# Nanobody replacements at the surface of an Exiguobacterium NAD(P)-binding domain-containing protein

Target sequence: MQIGLIGLGKMGYNLALNLSDHGHDVVGTDAGNVEATSKFEIVPTLEDVIAQLETPRVVWAMVPAGDITEAVLAELLEKLEPGDIVIDGGNSNYKLSVARAEQFSAKGIAFFDCGTSGG

Starting nanobody sequence: QVQLVESGGGLVQTGDSLRLSCAASGRTDSILIMGWFRQAPGKERELVAAILVEGGSTYYADFAKGRFTISRDNAKNMLYLRMSSLKPEDTAVYYCAAFSLEAPSVGRPLFDYWGQGTQVTVSS

Predicted starting complex, target first:
Amino acid sequence: MQIGLIGLGKMGYNLALNLSDHGHDVVGTDAGNVEATSKFEIVPTLEDVIAQLETPRVVWAMVPAGDITEAVLAELLEKLEPGDIVIDGGNSNYKLSVARAEQFSAKGIAFFDCGTSGG
Amino acid sequence: QVQLVESGGGLVQTGDSLRLSCAASGRTDSILIMGWFRQAPGKERELVAAILVEGGSTYYADFAKGRFTISRDNAKNMLYLRMSSLKPEDTAVYYCAAFSLEAPSVGRPLFDYWGQGTQVTVSS
């Protein structure tokens, strides 16, 4: 299965490696410099990630909470389609996560807050 | 390896209720999301409802809201879809599916593991 991964910091990069090692086909992006690898593809922008994925898509956001997460989720809401799935792996507060799920649901997109920072 | 087996489909009349079940077995501890999809004749497979295994957050497609309920029994590794107020438009093959951190060796669209499907037919 092909998965889009937004955010390739330490946790996101390790998640991409783990998913790739366990049979997923990962395409990821990060705003900063990221070490290239043969394990998964890295593309320049979030739009490039979405363009490579076949619908229905799964996109996992692994970016710092706050303004960065809000910007990433806003772009995903704009560009994804009904039937797509978004997983937020960041540390968003409960109230923001509920509001985000409602926004995505109104467009037929599943949104799950899968907080990985606690683990 | 995860195996999914659906049951509970059948022929019902408009307005009836029906509960679908999906038994998950094998290496289920890496499953992150489970869901129900359906495929009507001549249509593409579409997401009906999904549930996050940890915490139990749910998603429903618009056509399912208020009529369908997804739930999971963690102890039994069972996924359910309770369908009420059924309409002829709900006629489809319903599939149980799972997204796992451990994918099979052959890639699959959207979800890693799929059941064989169970037919639901709603007569007018």

The site on the target, an NAD(P)-binding domain-containing protein from Exiguobacterium, centered on hydrophobic strand residues, including I3, W60, I85, I87 and F112. Around them lay target M1, H22, H24 and P56 and the stretch from S105 to A110.

In the starting binder, I33 of CDR1 and A50, L52 and S57 of CDR2 surrounded target F112. CDR3 reached the other side of the site, where its backbone hydrogen-bonded to target H22 and H24. Numbering is sequential along each chain and follows no antibody scheme. All structures and binding effects described here were computed, not measured.

## 1. L52F and R108T

Replacing L52 in CDR2 with phenylalanine and R108 in CDR3 with threonine gave a large predicted loss against the starting design. Binder L52 had rested against target F112, while R108 had only grazed target M1. No reliable pose emerged, so the new contacts were unknown. A larger ring may have crowded target F112, but the loss of the arginine could also have been responsible.

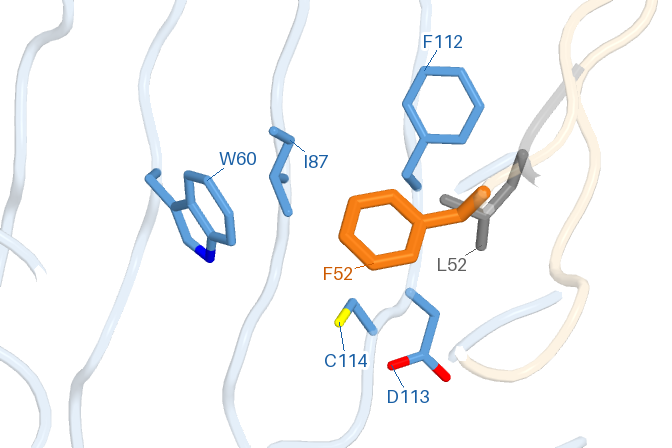
L52F near target W60, I87, F112, D113 and C114, with the old side chain gray, the new one orange and target residues blue. These views use one predicted model apiece and draw its polar contacts as dashes; the text goes by what most predictions agree on, which may be fewer bonds.

## 2. F99Y and L110Y

The CDR3 replacements F99Y and L110Y ranked far worse than the starting design. Binder F99 had contacted target M1, I3 and H24, and L110 had lain against target P56. The new complex could not be modelled with confidence. Burying a hydroxyl in the largely nonpolar surroundings of position 99 was one plausible cost, and extra bulk at 110 was another.

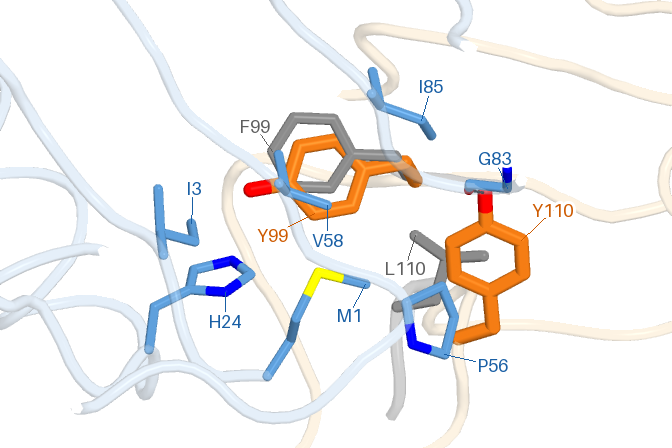
F99Y and L110Y with target M1, I3, H24, P56, V58 and I85.

## 3. F99L and L110R

With F99L and L110R, predicted binding was reduced. The smaller leucine at binder position 99 kept target M1 but no longer reached I3 or H24. Binder R110 preserved the contact with target P56, which framework F37 now also met. Thinner packing at 99 or the new charge at 110 may have mattered, but the two were not separated.

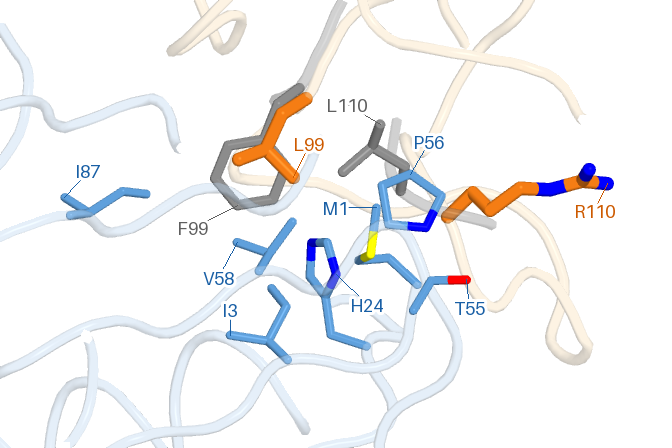
F99L and L110R with target M1, I3, H24, T55 and P56.

## 4. E102D and R108F

The calculation strongly disfavored E102D with R108F, both in CDR3. Binder E102 had leaned on target H22, whereas R108 had made only marginal contact with target M1. The design gave no dependable pose, and these modest former contacts did not explain so large a loss. The starting design remained the running best.

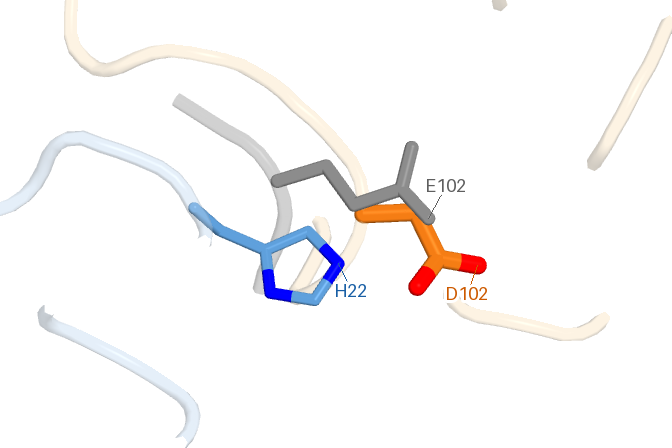
E102D beside target H22.

## 5. G55N and L110N

G55N in CDR2 and L110N in CDR3 improved predicted binding. Binder N110 stayed against target P56 and added a hydrogen bond to the backbone of target T55, which a leucine side chain cannot make. Binder N55 brushed target D113, where glycine had made no stable contact, and neighboring binder E54 gained a hydrogen bond to the backbone of target G115.

A small amide plausibly suited the exposed backbone at the edge of the site, although either replacement could have supplied the gain. Both were carried forward in the new running best.

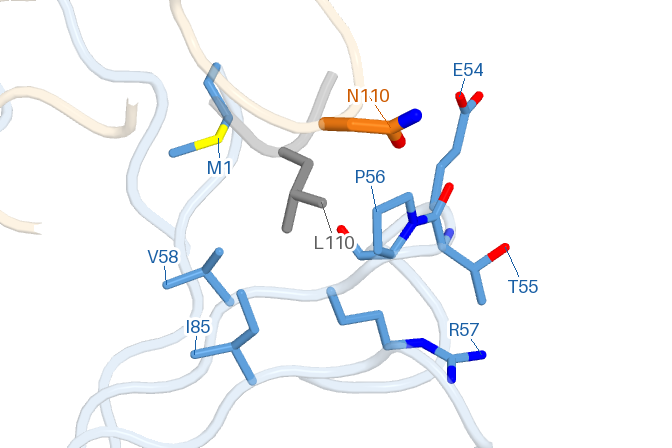
L110N with target T55, P56, R57, V58 and I85.

## 6. F99V and E102R

F99V and E102R in CDR3 were computed to be strongly unfavorable. Binder V99 retained target M1 but lost I3 and H24, and R102 kept only a trace of the contact that glutamate had made with target H22. The short valine may have left space unfilled, and the reversed charge may have suited the histidine poorly.

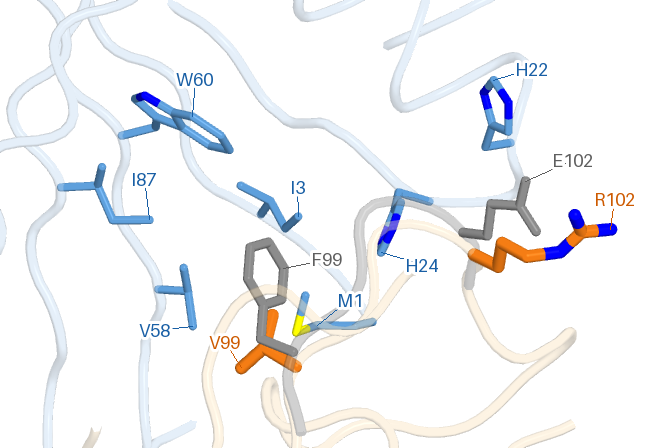
F99V and E102R with target M1, I3, H22, H24 and W60.

## 7. T58I and F111G

The design carrying T58I in CDR2 and F111G in CDR3 ranked worse than the running best. Binder position 58 only skimmed target F112 with either side chain. Glycine at 111 gave up the ring's packing against target I85 and merely grazed target M1.

Elsewhere, binder F99 picked up target I85, D62 bonded to target S105, and Y59 traded packing on target G108 for F112. Binder A50 left target F112, and binder E54 lost its bond to target G115. The new contacts apparently did not make up for those lost.

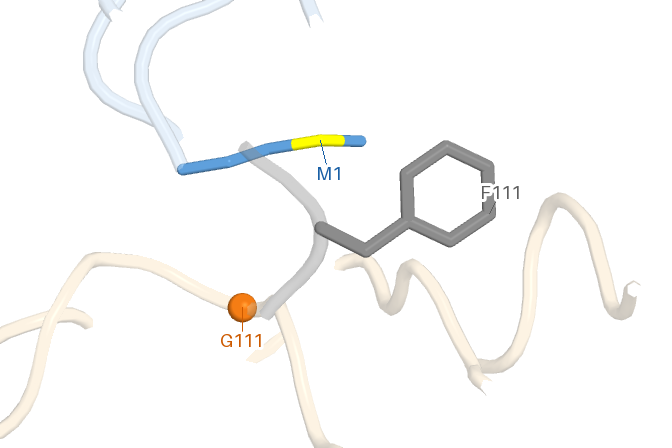
F111G near target M1, with the old binder laid onto the new pose.

## 8. I51W and Y59P

Predicted binding was greatly reduced by the CDR2 replacements I51W and Y59P. Binder Y59 had covered target S105, G108, I109 and A110 and hydrogen-bonded to the G108 backbone, while I51 had scarcely met target F112. No trustworthy pose was obtained. Proline removes both the ring and a backbone NH and may have distorted the strand, while tryptophan may have been too large for position 51.

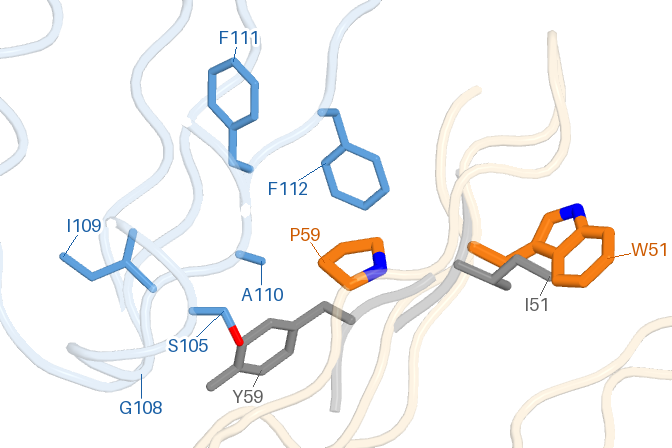
Y59P and I51W with target S105, G108, I109, A110 and F112.

## 9. L52N and P109G

L52N in CDR2 and P109G in CDR3 produced a predicted gain. Binder N52 still lay against target F112 and added a hydrogen bond to the backbone of target D113. Position 109 remained peripheral, exchanging a faint contact with target E54 for faint ones with target M1 and P56.

Binder F99 gained target I87, N110 bonded to the backbone of target G83, and D112 bonded to target H24. In exchange, binder E54 lost its bond to target G115, S57 left target F112, and F99 left target H24. Asparagine, close to leucine in size, probably added a bond without crowding, and glycine may have let CDR3 settle differently. Both replacements entered the running best.

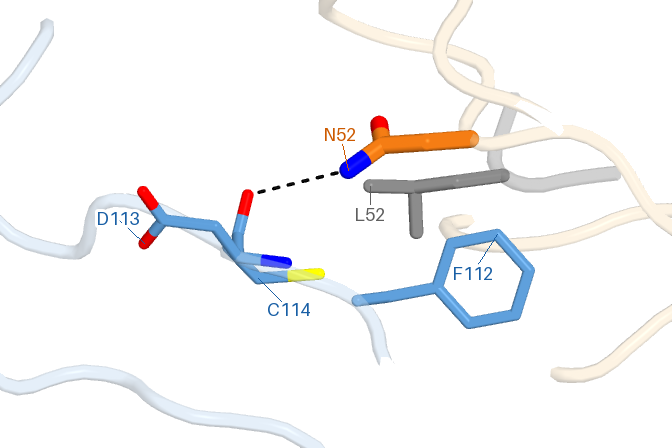
L52N with target F112, D113 and C114.

## 10. F99L and E102D

After F99L and E102D in CDR3, predicted binding was essentially unchanged, and the running best was retained. Binder F99 had by now spanned target M1, I3, V58, W60 and I87, of which leucine kept only M1. Binder D102 met target H22 as glutamate had.

The contacts did not explain why so much lost packing cost so little. The result cast suspicion on L110R in design 3 and R108F in design 4, although those were made on a different background.

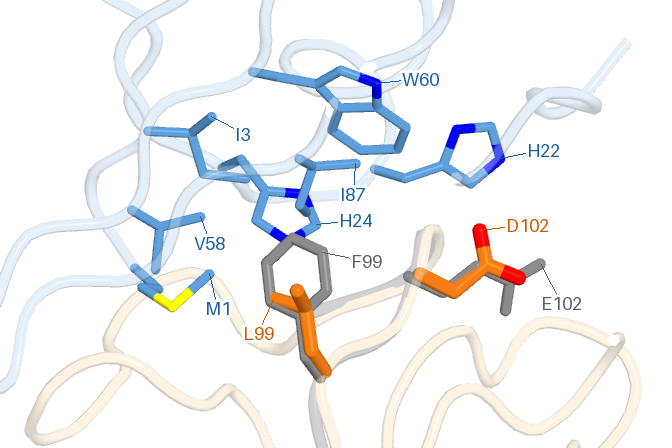
F99L and E102D with target M1, I3, H22, V58, W60 and I87.

## 11. I51T and A103Y

A large predicted loss followed I51T in CDR2 and A103Y in CDR3. Binder position 51 stayed in slight contact with target F112. Binder A103 had sat against target H24 and formed a backbone-to-backbone hydrogen bond with target H22, whereas Y103 only brushed H22.

Binder P104 moved onto target G23 and H24, and the bonds from N110 to target G83 and from D112 to target H24 disappeared. Tyrosine was probably too bulky for such a close backbone approach, though I51T may have contributed.

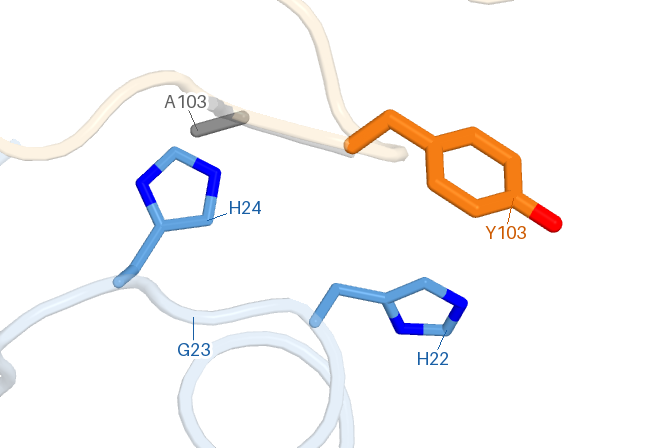
A103Y with target H22, G23 and H24.

## 12. L32Y and D112L

Combining L32Y in CDR1 with D112L in CDR3 ranked far worse. Binder Y32 kept target W60 and added I87 and C114, while L112 kept target M1 but could not hydrogen-bond to H24. The pose shifted, separating binder F99 from target I3, S100 from target H24 and E102 from target H22. Either the larger ring or the missing carboxylate could have loosened CDR3, and broader CDR1 packing did not compensate.

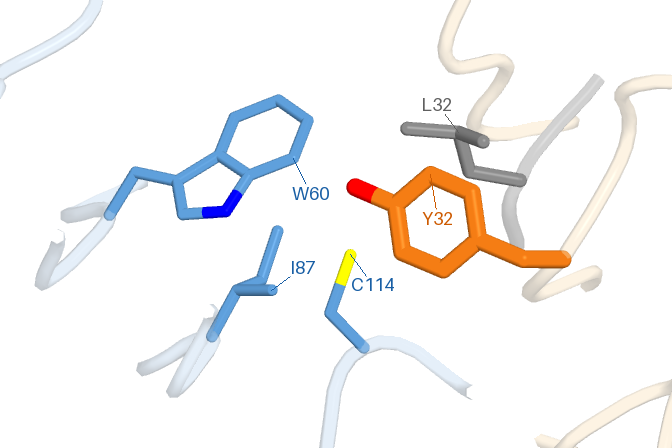
L32Y with target W60, I87 and C114.

## 13. Y59F and F111Y

Y59F in CDR2 and F111Y in CDR3 were strongly disfavored by the calculation. Binder F59 preserved the tyrosine's packing but lost the hydrogen bond to the backbone of target G108. Binder Y111 remained on target I85, yet L101 left target W60, and the bonds from N110 to target G83 and from D112 to target H24 were lost. A hydroxyl may have been useful at 59, disruptive at 111, or both.

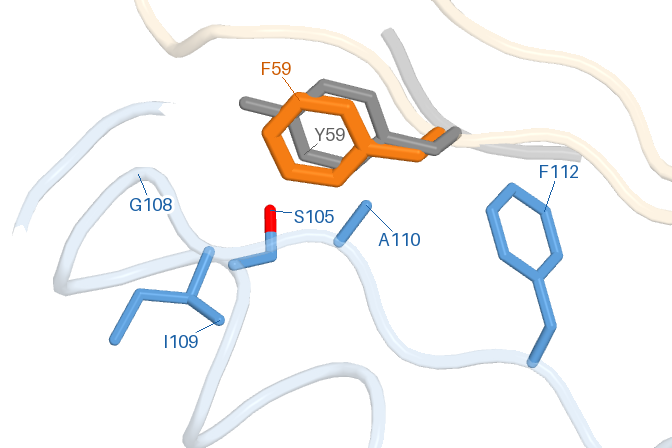
Y59F with target S105, G108, I109, A110 and F112.

## 14. P104G and V106S

The CDR3 replacements P104G and V106S were computed to be favorable. Binder P104 had only grazed target G23, and neither G104 nor either residue at 106 made stable contact with the target. The gains appeared elsewhere: binder N55 hydrogen-bonded to target D113, and N110 bonded to the backbone of target R57 and packed against target V58.

The effect was therefore probably indirect. Glycine may have relaxed the loop, and serine may have suited an exposed position better than valine. This design became the running best.

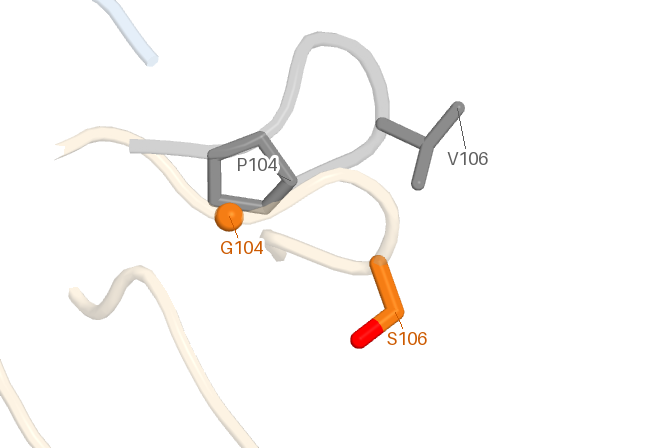
P104G and V106S, with no target residue close enough to be drawn.

## 15. N52R and D112N

With N52R in CDR2 and D112N in CDR3, predicted binding was sharply reduced. Binder N52 had contacted target F112 and bonded to the backbone of target D113, while binder D112 had contacted target M1 and bonded to H24. The calculation could not place this design reliably. Arginine may have been too long for position 52, and the neutral amide at 112 may have been a poorer partner for histidine.

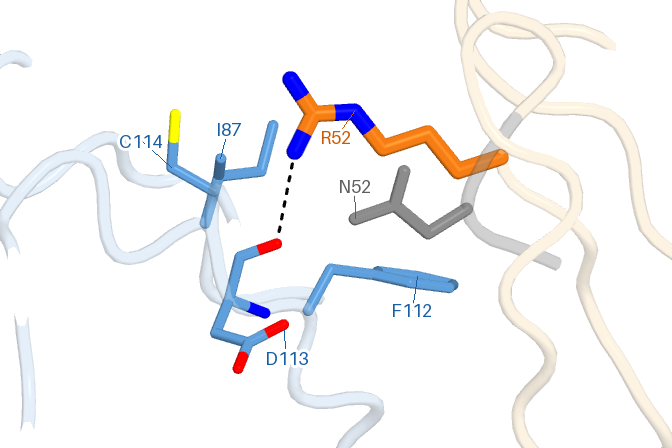
N52R with target I87, F112, D113 and C114.

## 16. L101V and A103D

L101V and A103D in CDR3 ranked far worse than the running best. Binder V101 still met target W60 but lacked the backbone hydrogen bond that L101 had made to target H24. Binder D103 lost alanine's backbone bond to target H22 and its packing on G23 and H24, retaining only light contact with the histidines.

Binder G104 took over the bond to target H22, N55 switched to the backbone of target D113, and F99 left target V58. As with tyrosine in design 11, a side chain larger than alanine appeared to displace position 103, although neither replacement was tested alone.

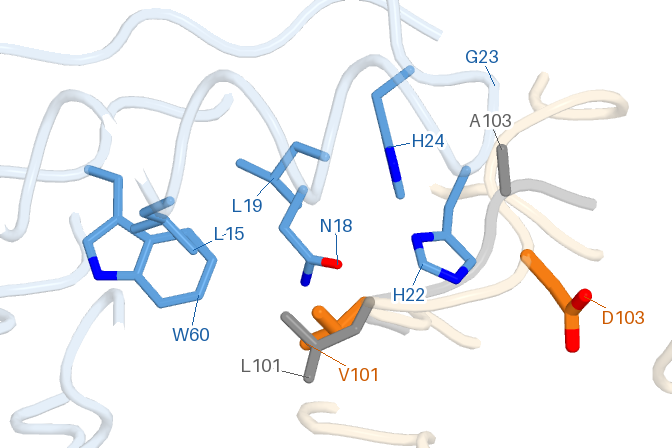
L101V and A103D with target L19, H22, G23, H24 and W60.

## 17. E54R and D112S

E54R in CDR2 together with D112S in CDR3 gave a large predicted loss. In the running best, binder E54 had again bonded to the backbone of target G115, but arginine found no stable partner. Binder S112 hardly reached target H24, losing aspartate's hydrogen bond and its contact with target M1.

Binder N55 lost its bond to target D113, and F99 left target M1. Binder N110 exchanged the backbone of target G83 for that of P56, and framework L47 gained target I85. Both carboxylates had plausibly served as hydrogen-bond acceptors that the new side chains could not replace.

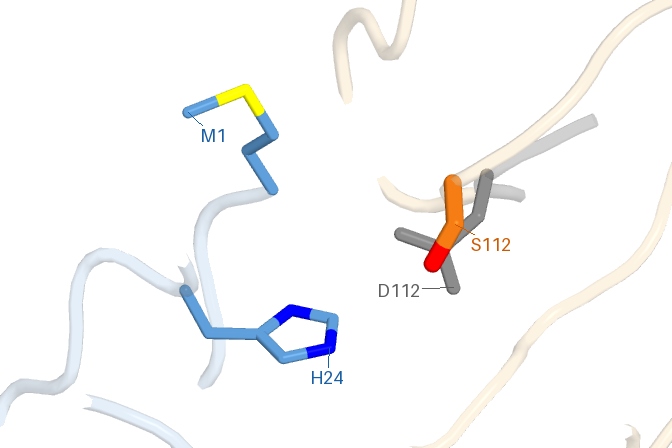
D112S with target M1 and H24.

## 18. F99Y and N110H

The calculation strongly disfavored the CDR3 pair F99Y and N110H. Binder F99 had occupied the hydrophobic patch of target M1, I3, V58, W60 and I87. Binder N110 had fitted among target P56, V58 and I85 while bonding to the backbones of R57 and G83. As in design 2, which also carried F99Y, no reliable pose resulted. A buried hydroxyl could account for both results, but so could the ring that each design placed at 110.

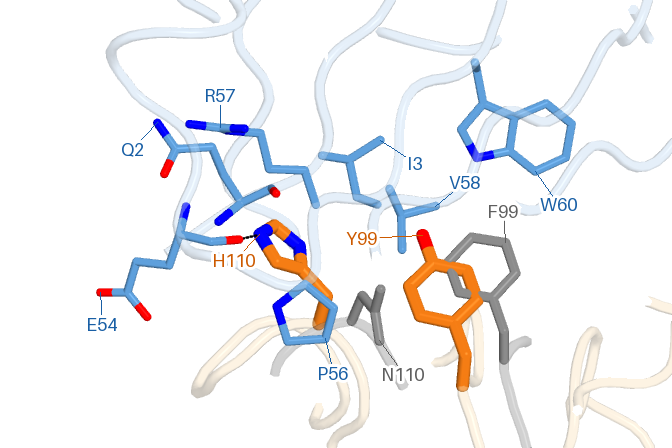
N110H and F99Y with target I3, P56, R57, V58 and W60.

## The best design and what the predictions favor

Design 14 was the best overall and ranked far better than the start, with a confidently predicted interface. It carried L52N, G55N, P104G, V106S, P109G and L110N.

Final nanobody sequence: QVQLVESGGGLVQTGDSLRLSCAASGRTDSILIMGWFRQAPGKERELVAAINVENGSTYYADFAKGRFTISRDNAKNMLYLRMSSLKPEDTAVYYCAAFSLEAGSSGRGNFDYWGQGTQVTVSS

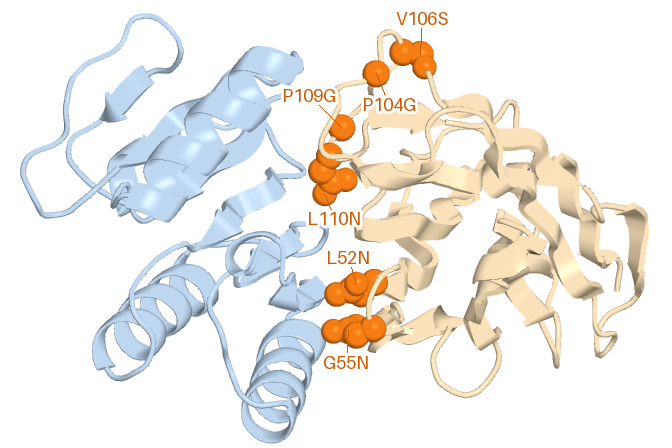
The whole final complex, with the target pale blue, the binder pale orange and the side chains that differ from the start as orange spheres.

The predictions favored a binder that covered the target's strands with nonpolar side chains: L32 and L101 on target W60, I33 and A50 on target F112, F111 on target I85, and F99 on the patch around target I3. Leucine was tolerated at 99 in one background.

Around this center, they favored compact polar residues able to form hydrogen bonds. Binder N52, E54 and N110 bonded to target backbone, N55 to target D113, and D112 to target H24. Binder Y59 supplied both a ring and a bond to target G108, while the small A103 lay backbone to backbone with target H22. Away from the main contacts, glycine at binder positions 104 and 109 and serine at 106 accompanied predicted gains.

Because replacements came in pairs, each single-position preference remained an inference. The calculation disfavored designs with bulky residues at binder positions 32, 52, 103 or 110, aspartate at 103, or tyrosine at 99 or 111. It also disfavored those that gave up binder Y59, F111, R108 or the carboxylate of E54 or D112.